# Nanobody interface swaps against a Flammeovirga STAS/SEC14 domain-containing protein

Target, a STAS/SEC14 domain-containing protein from Flammeovirga: MKFNQIYKSDFQEIGYNESYQIIKSTWNTPINLSEKIYRQELNQYFDILKQTTPKNVLVDAVKAYYQILPETQEWMQKRSFEIHKEVNLKKMAWLVSSDLFSQMTFDQAIENLNEVVEFQLKYFDDLDDAQNWLK

Starting nanobody, numbered sequentially along the chain: DVQLVESGGGLVQAGGSLGLSCAASGTTSGPIVVGWYRQAPGKQREMVATSRPDEDPDYADSAKGRFTISRDNAKNTVYLQMNSLKPEDTAVYYCNYLRFSDRIVLQFYWGQGTQVTVSS

Modelled complex:
């Protein structure tokens, strides 16, 4: 499956597969990333969702090592509910982080998101399995 | 339910070596992501090494070149070989497992920890 790159920074790459209507967000974040920069990267993700209105999202968090602070979790949660509902998301595949503390903070930040927005959320350890589920 | 038991900690002189083990017991298949973490007094728990299927292990900068994470799937055991130990490696070392058999619910497991003390 091929994604056309539409955004790249030091910390995130976002690609779009128009045929399957999938946004793939790939994170590469150090543990000491600033909260301000992390929020800026999240806003890029949300803006791109609004621009592309994808059916499905693939989050590649394998190298996402930033641990989200509680205040940022609350900030992110409010925006996540609004934007994922606005674009009428159907599925999210999540490639789990290699850092389990980071993954725990991600899980807290998206708590109940898939129930409130009514999409399916599944976790994966393999990219091909995640892509096949989203087809 | 998975239970994790760390062992192999102890007192060692600077420049020495220790091998830590994390034995897993419980009802289900092996973990998806495993890791070793440590916590020194007055400090936050930090990642030391992680391992996941089909990828090379990842290490904290402080551990690179000195520590090696490995698995023995037949024994359901994860290891951390620590060489060239320094006093700043003194900490309680914890293993951690992540599992999700149904792809819906993340299951995080921690051991009780094993003390490593490196004397100068």
């Amino acid at each position: 499956m091929k994604f056309n790159q539409i955004y790249k920074s030091d910390f995130q790459e976002i690609g779009y597969n128009e045929s399957y209507q999938i946004i793939k967000s790939t994170w590469n974040t150090p543990i000491n990333l600033s909260e301000k920069i992390y929020r800026q990267e999240l806003n890029q993700y949300f803006d791109i969702l609004k621009q592309t209105t994808p059916k499905n999202v693939l989050v590649d968090a394998v190298k996402a090592y930033y641990q989200i602070l509680p205040e940022t979790q609350e900030w992110m949660q409010k925006r996540s509910f609004e934007i994922h509902k606005e674009v009428n998301l159907k599925k999210m595949a999540w490639l789990v982080s290699s850092d389990l503390f980071s993954q725990m903070t991600f899980d807290q930040a998206i708590e109940n998101l898939n129930e409130v927005v009514e999409f399916q959320l599944k976790y994966f350890d393999d990219l091909d399995d995640a892509q096949n589920w989203l087809k | 339910d998975v239970q994790l038991v760390e062992s192999g900690g102890g007192l060692v002189q600077a420049g020495g070596s220790l091998g830590l083990s994390c034995a897993a017991s419980g009802t289900t298949s092996g973990p998806i992501v495993v890791g070793w973490y440590r916590q020194a007094p007055g400090k936050q728990r930090e990642m030391v090494a992680t391992s996941r299927p089909d990828e090379d292990p990842d290490y904290a900068d402080s551990a690179k070149g000195r520590f090696t994470i490995s698995r023995d799937n037949a024994k359901n055991t994860v290891y951390l070989q620590m060489n060239s130990l320094k006093p700043e490696d003194t900490a309680v070392y914890y293993c951690n497992y992540l599992r999700f058999s149904d792809r819906i619910v993340l299951q995080f497991y921690w051991g009780q920890g094993t003390q490593v003390t490196v004397s100068s």

All structures are predicted, and every binding outcome is inferred from them rather than measured.

## The binder's arginines in CDR2 and CDR3

The swaps p.Arg103Gly + p.Phe108Leu are predicted to render the binder far less potent than the template, the best design so far. In the template's CDR3, Arg103 hydrogen-bonds to the backbone of target Tyr123 and forms a salt bridge with target Asp129, while Phe108 rests on target Leu100, Gln103 and Met104. The mutant cannot be placed reliably, so neither swap can be singled out.

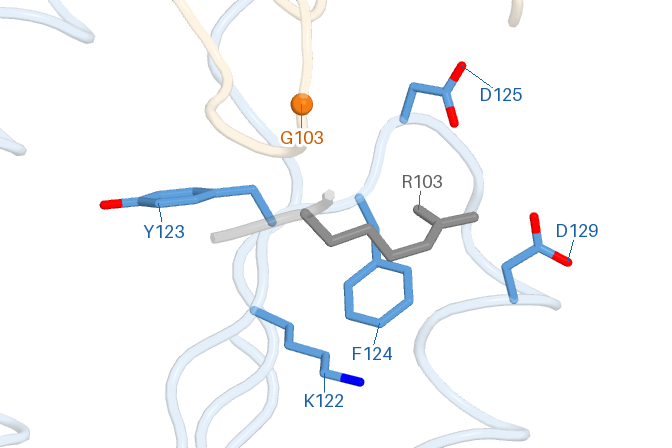
The p.Arg103Gly swap overlaid on the template's pose near target Tyr123 and Asp129, with the old side chain gray, the new orange and target residues blue. Dashes in these pictures mark polar contacts in a single prediction; only those that persist from model to model count as bonds in the text.

The p.Arg52Pro + p.Ile104Val variant is expected to bind much less strongly, and its placement is uncertain. Binder Ile104 only grazes the target, but Arg52 in CDR2 hydrogen-bonds to target Ser98 and the Val96 backbone. Proline cannot donate such bonds, making it the likelier cause.

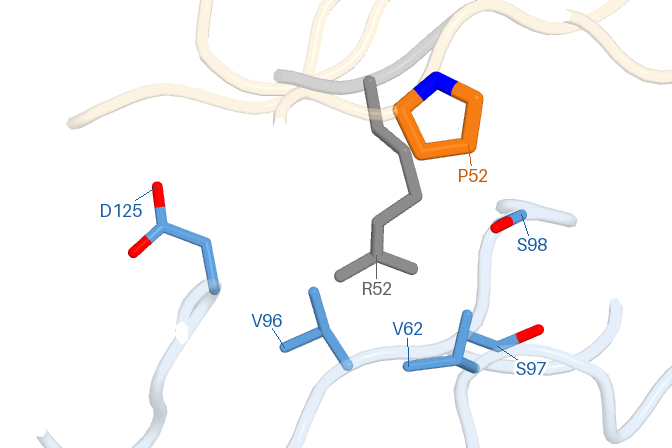
The p.Arg52Pro swap overlaid on the template's pose near target Val62, Val96 and Ser98.

Carrying p.Arg52Gln + p.Phe100Tyr, the binder is modelled as far weaker than the template. Glutamine shortens binder position 52 and removes its charge, while tyrosine adds a hydroxyl to a CDR3 ring lying against target Val96, Tyr123, Phe124 and Asp125. No dependable pose emerges.

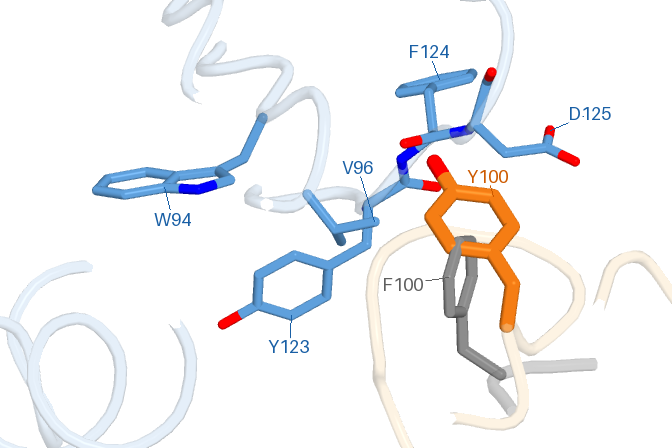
The p.Phe100Tyr swap overlaid on the template's pose near target Val96, Tyr123 and Phe124.

The predicted effect of p.Arg52Gln + p.Arg103Ser on binding is a large reduction. The binding mode is again unresolved, plausibly because both long, charged side chains give way to shorter, neutral ones.

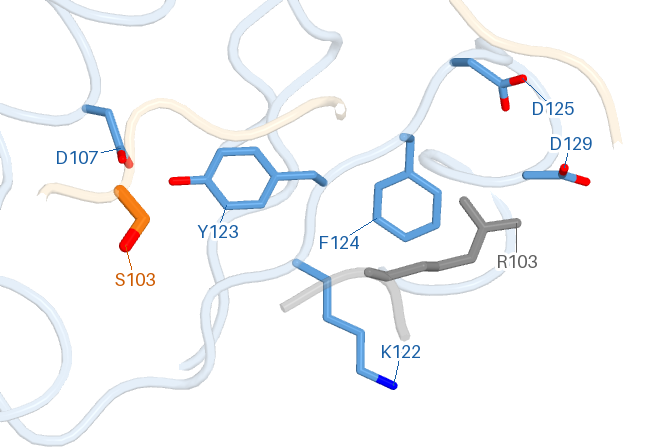
The p.Arg103Ser swap overlaid on the template's pose near target Lys122, Tyr123 and Asp129.

## CDR2 charges and the CDR3 flank

Against the target, the p.Asp54Arg + p.Phe108Trp variant is predicted to perform better, and it becomes the template. Binder Asp54 sits close to the like-charged target Asp126, whereas Arg54 forms a salt bridge with it. Trp108 keeps target Leu100 and Gln103 but loses Met104. Turning repulsion into attraction is an appealing explanation, although the swaps are not separated.

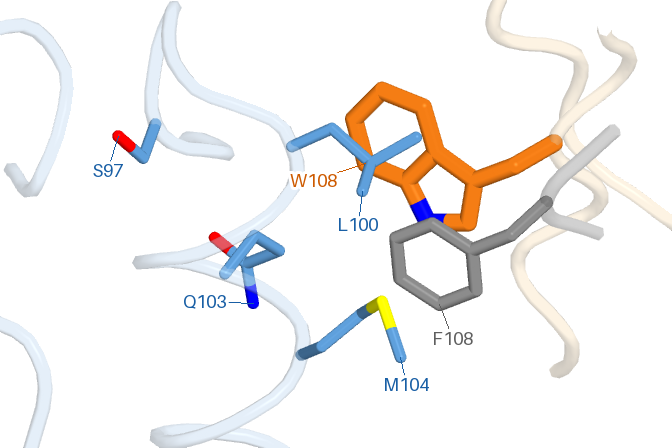
The p.Phe108Trp swap beside target Leu100, Gln103 and Met104.

The pair p.Asp58Glu + p.Ile104Gly is expected to render the binder far less potent. Glu58 in CDR2 keeps the hydrogen bond to target Tyr65, but its packing shifts to target Val62, Lys63 and Ser98. Gly104 removes little direct contact, yet neighboring Arg103 loses its backbone-to-backbone bond with target Tyr123, suggesting a disturbed loop.

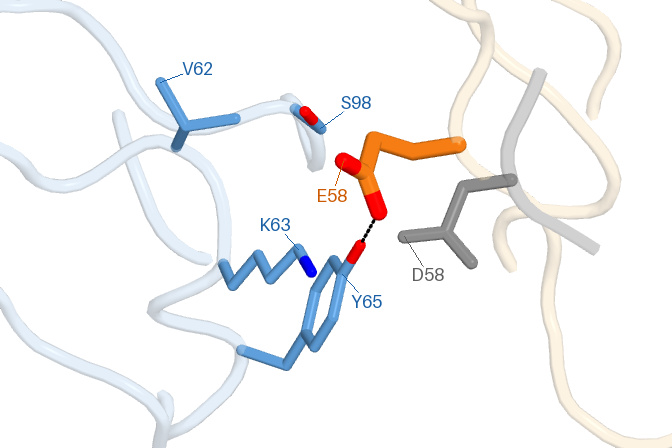
The p.Asp58Glu swap beside target Val62, Lys63, Tyr65 and Ser98.

The p.Pro31Ser + p.Asp58Glu variant is predicted to bind about as strongly as the template, which is retained. Glu58 shifts as before, and Ser31 in CDR1 brushes target Asp125, where proline has no steady contact. Binder Met47 gains packing on target Tyr65 while binder Tyr37 loses its bond to target Asp99, so gains and losses may cancel.

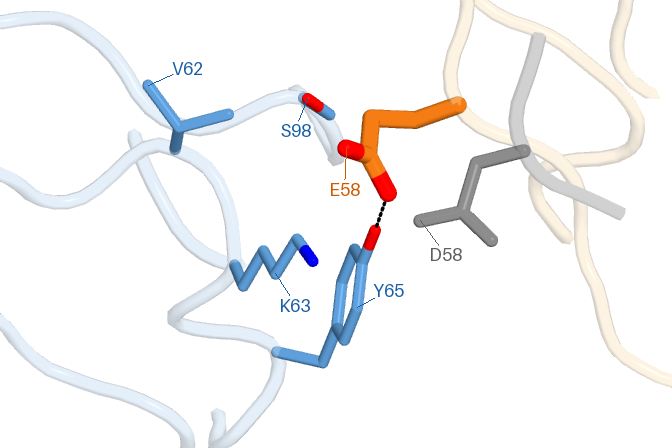
The p.Asp58Glu swap among target Val62, Lys63, Tyr65 and Ser98.

Carrying p.Val34Ala + p.Asp58Glu, the binder is modelled as weaker. Glu58 forms a salt bridge with target Lys63, but binder Arg52 loses its bond to target Ser98. Neither residue at CDR1 position 34 touches the target steadily, so any effect there is presumably indirect.

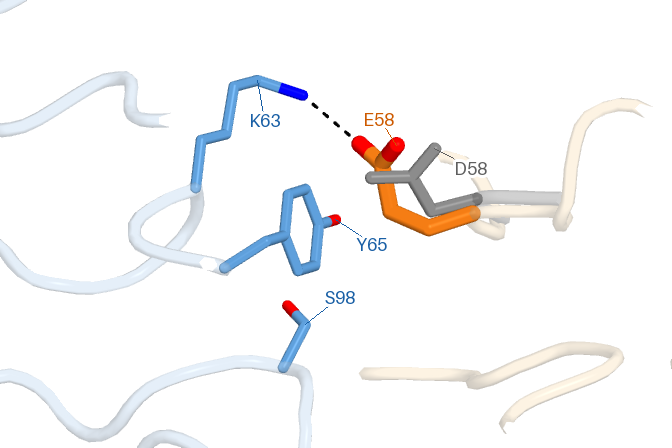
The p.Asp58Glu swap beside target Lys63, Tyr65 and Ser98.

The computed effect of p.Ile104Leu + p.Trp108Leu is a large reduction in binding. Leu104 gains packing on target Asn114 and Leu121, while Leu108 keeps target Leu100 and trades Gln103 for Met104. Binder Asp58 also loses its bond to target Tyr65. Both mutants with Leu108 fare badly, hinting that this helical surface prefers an aromatic ring.

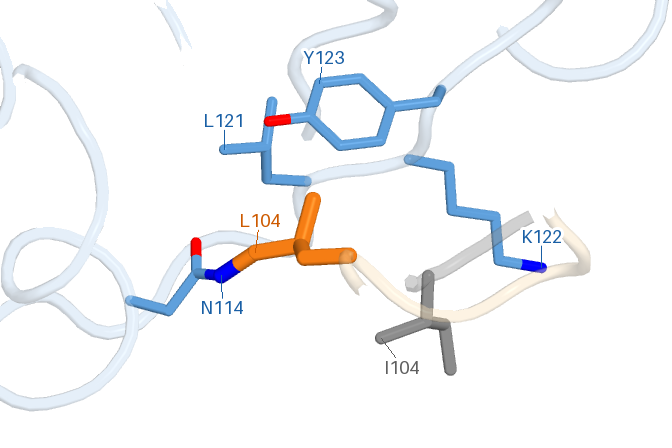
The p.Ile104Leu swap beside target Asn114, Leu121 and Tyr123.

## CDR1 and the target strand around Tyr123

The p.Ile32Tyr + p.Arg103Gln variant is expected to perform worse than the template. In CDR1, Tyr32 replaces packing on target Asp125 with a backbone hydrogen bond. Gln103 merely skims target Tyr123, giving up arginine's bonds to that strand and its salt bridge, probably the costlier change.

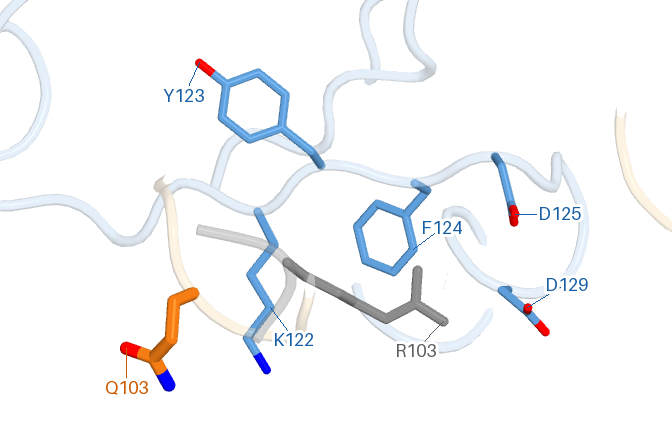
The p.Arg103Gln swap beside target Lys122, Tyr123, Phe124 and Asp129.

The swaps p.Val33Ile + p.Phe100Val are predicted to render the binder more potent, and both enter the template. Ile33 in CDR1 meets target Asp125 instead of Ser98. Val100 keeps only target Tyr123 and Phe124, while binder Arg52 gains a bond to the backbone of target Asp125. The smaller side chain may let the loops settle more favorably, though neither swap is tested alone.

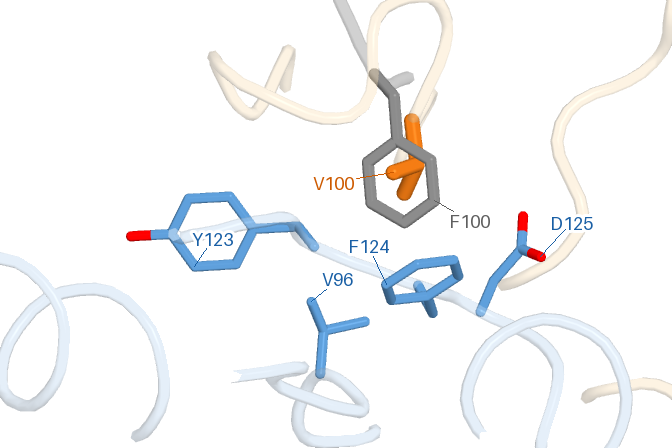
The p.Phe100Val swap beside target Val96, Tyr123, Phe124 and Asp125.

The p.Arg52Leu + p.Arg103Asn variant is expected to bind far less strongly. Leu52 lies against target Val62 and Lys63 but loses all of arginine's hydrogen bonds. Asn103 preserves the bonds to target Tyr123 but not the salt bridge with target Asp129. Packing and strand pairing apparently cannot compensate.

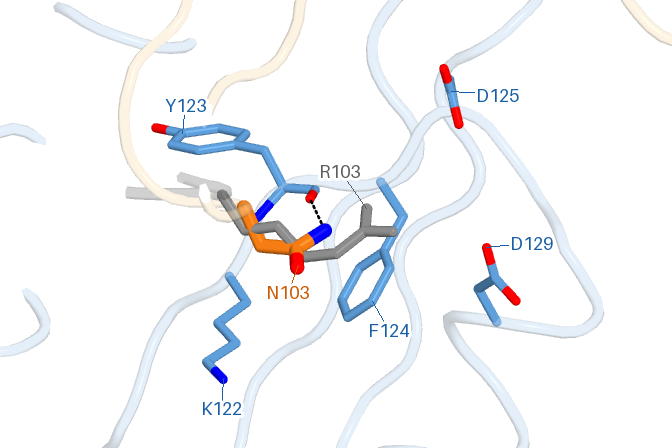
The p.Arg103Asn swap beside target Lys122, Tyr123, Phe124 and Asp129.

Carrying p.Arg52Lys + p.Arg103Ile, the binder is predicted to be much weaker, and it has no trustworthy pose. Lysine keeps the charge but lacks the broad guanidinium group that links target Val96, Ser98 and Asp125. Isoleucine cannot form the salt bridge, so either swap could be responsible.

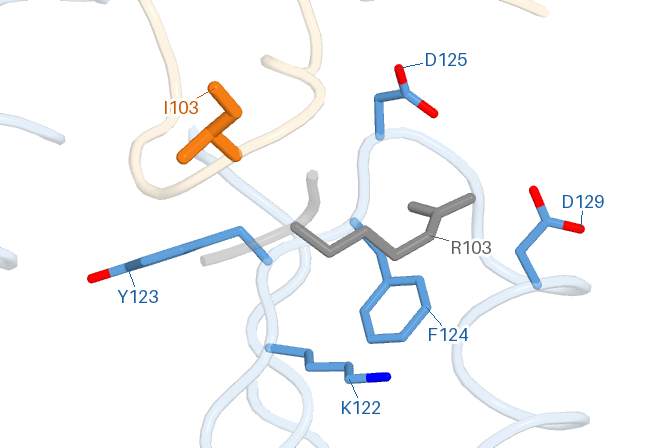
The p.Arg103Ile swap overlaid on the template's pose near target Tyr123 and Asp129.

## The surface from target Val96 to Asp125

The modelled effect of p.Ile33Asn + p.Asn96Tyr is a large reduction in binding. Asn33 makes a packing side chain polar, and Tyr96 adds bulk in CDR3 where asparagine lightly touches target Leu100. Crowding is conceivable, but the pose is too uncertain to show it.

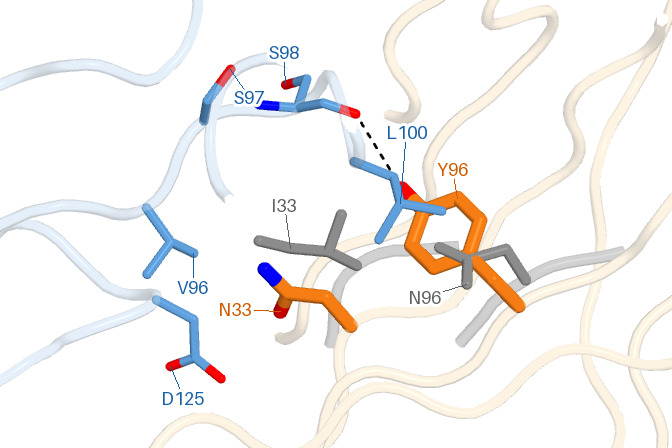
The p.Ile33Asn + p.Asn96Tyr swaps near target Ser98, Leu100 and Asp125.

Against the target, the p.Asp58Glu + p.Val100Ile variant is predicted to perform worse. Glu58 keeps the salt bridge that Asp58 now makes with target Lys63, but loses the hydrogen bond to target Tyr65. Ile100 extends its packing to target Val96 and Asp125, so broader contact does not ensure a gain.

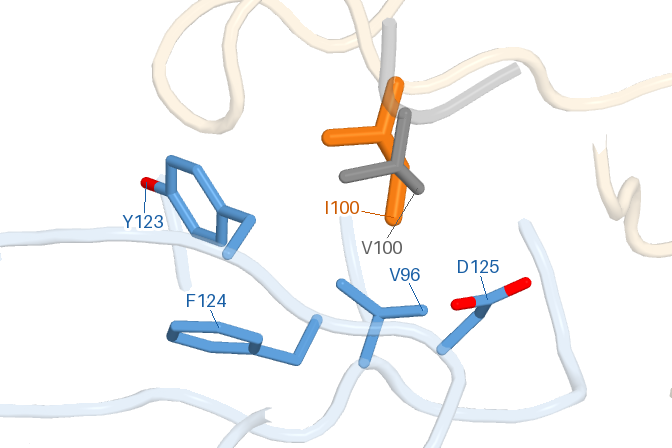
The p.Val100Ile swap beside target Val96, Tyr123, Phe124 and Asp125.

The pair p.Arg52Asn + p.Leu106Asn is expected to render the binder far less potent. Asn52 still bonds to target Ser98 but seems too short to reach the backbones of target Val96 and Asp125. In CDR3, Asn106 exchanges packing on target Val96 and Gln103 for a hydrogen bond to target Asp107.

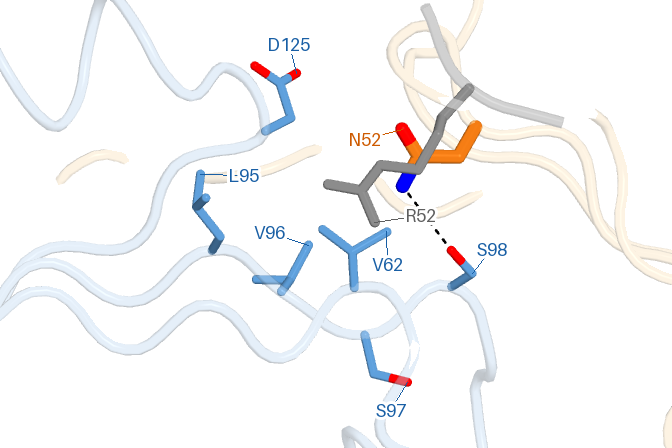
The p.Arg52Asn swap beside target Val62, Val96, Ser98 and Asp125.

The p.Pro31Ser + p.Ile104Gly variant is predicted to bind more strongly and is carried forward. Both new residues touch the target only lightly, but binder Val100 gains packing on target Val96 and a backbone bond to target Asp125. Freer loops may allow this adjustment. Each swap fares less well alongside p.Asp58Glu, suggesting that Glu58 is a burden or that these swaps need each other.

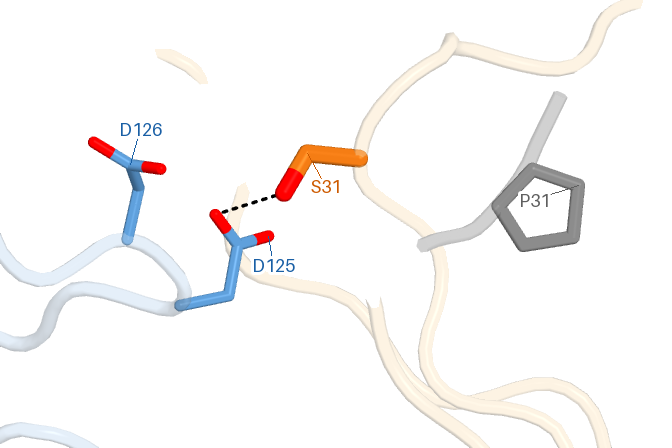
The p.Pro31Ser swap near target Asp125 and Asp126, with the old binder overlaid on the new pose.

## The overall interface

The best design carries p.Pro31Ser + p.Val33Ile + p.Asp54Arg + p.Phe100Val + p.Ile104Gly + p.Phe108Trp. It is predicted to bind far better than the starting nanobody, with a confidently modelled interface.

Final sequence: DVQLVESGGGLVQAGGSLGLSCAASGTTSGSIIVGWYRQAPGKQREMVATSRPREDPDYADSAKGRFTISRDNAKNTVYLQMNSLKPEDTAVYYCNYLRVSDRGVLQWYWGQGTQVTVSS

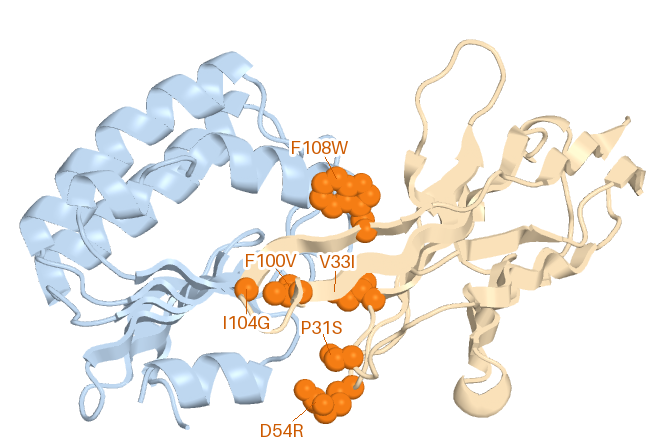
The final complex, with the target pale blue, the binder pale orange and side chains that differ from the start as orange spheres.

The predictions favor keeping binder Arg52, which bonds to target Ser98 and the backbones of Val96 and Asp125. Every mutant replacing it does far worse, although always with a second swap. Mutants replacing binder Arg103 also all do worse, even though it is not among the final design's main contacts. Elsewhere in CDR2, the predictions favor a positive charge at 54 facing target Asp126, and the short Asp58 facing target Lys63 and Tyr65.

On the target helix bearing Leu100, Phe101 and Gln103, the models favor aromatic and aliphatic cover from binder Tyr37, Leu98, Leu106, Trp108 and Trp110, with only Leu106 and Trp108 of these positions varied. They also favor a compact valine at binder position 100 against the Tyr123 strand, a hydrophobic residue at 33, and Ser31 together with Gly104.

The predictions argue against losing either Arg52 or Arg103, placing an acid near target Asp126, or lengthening Asp58. More tentatively, they disfavor leucine at binder position 108, bulk at 96, and polar residues at 33 or 106.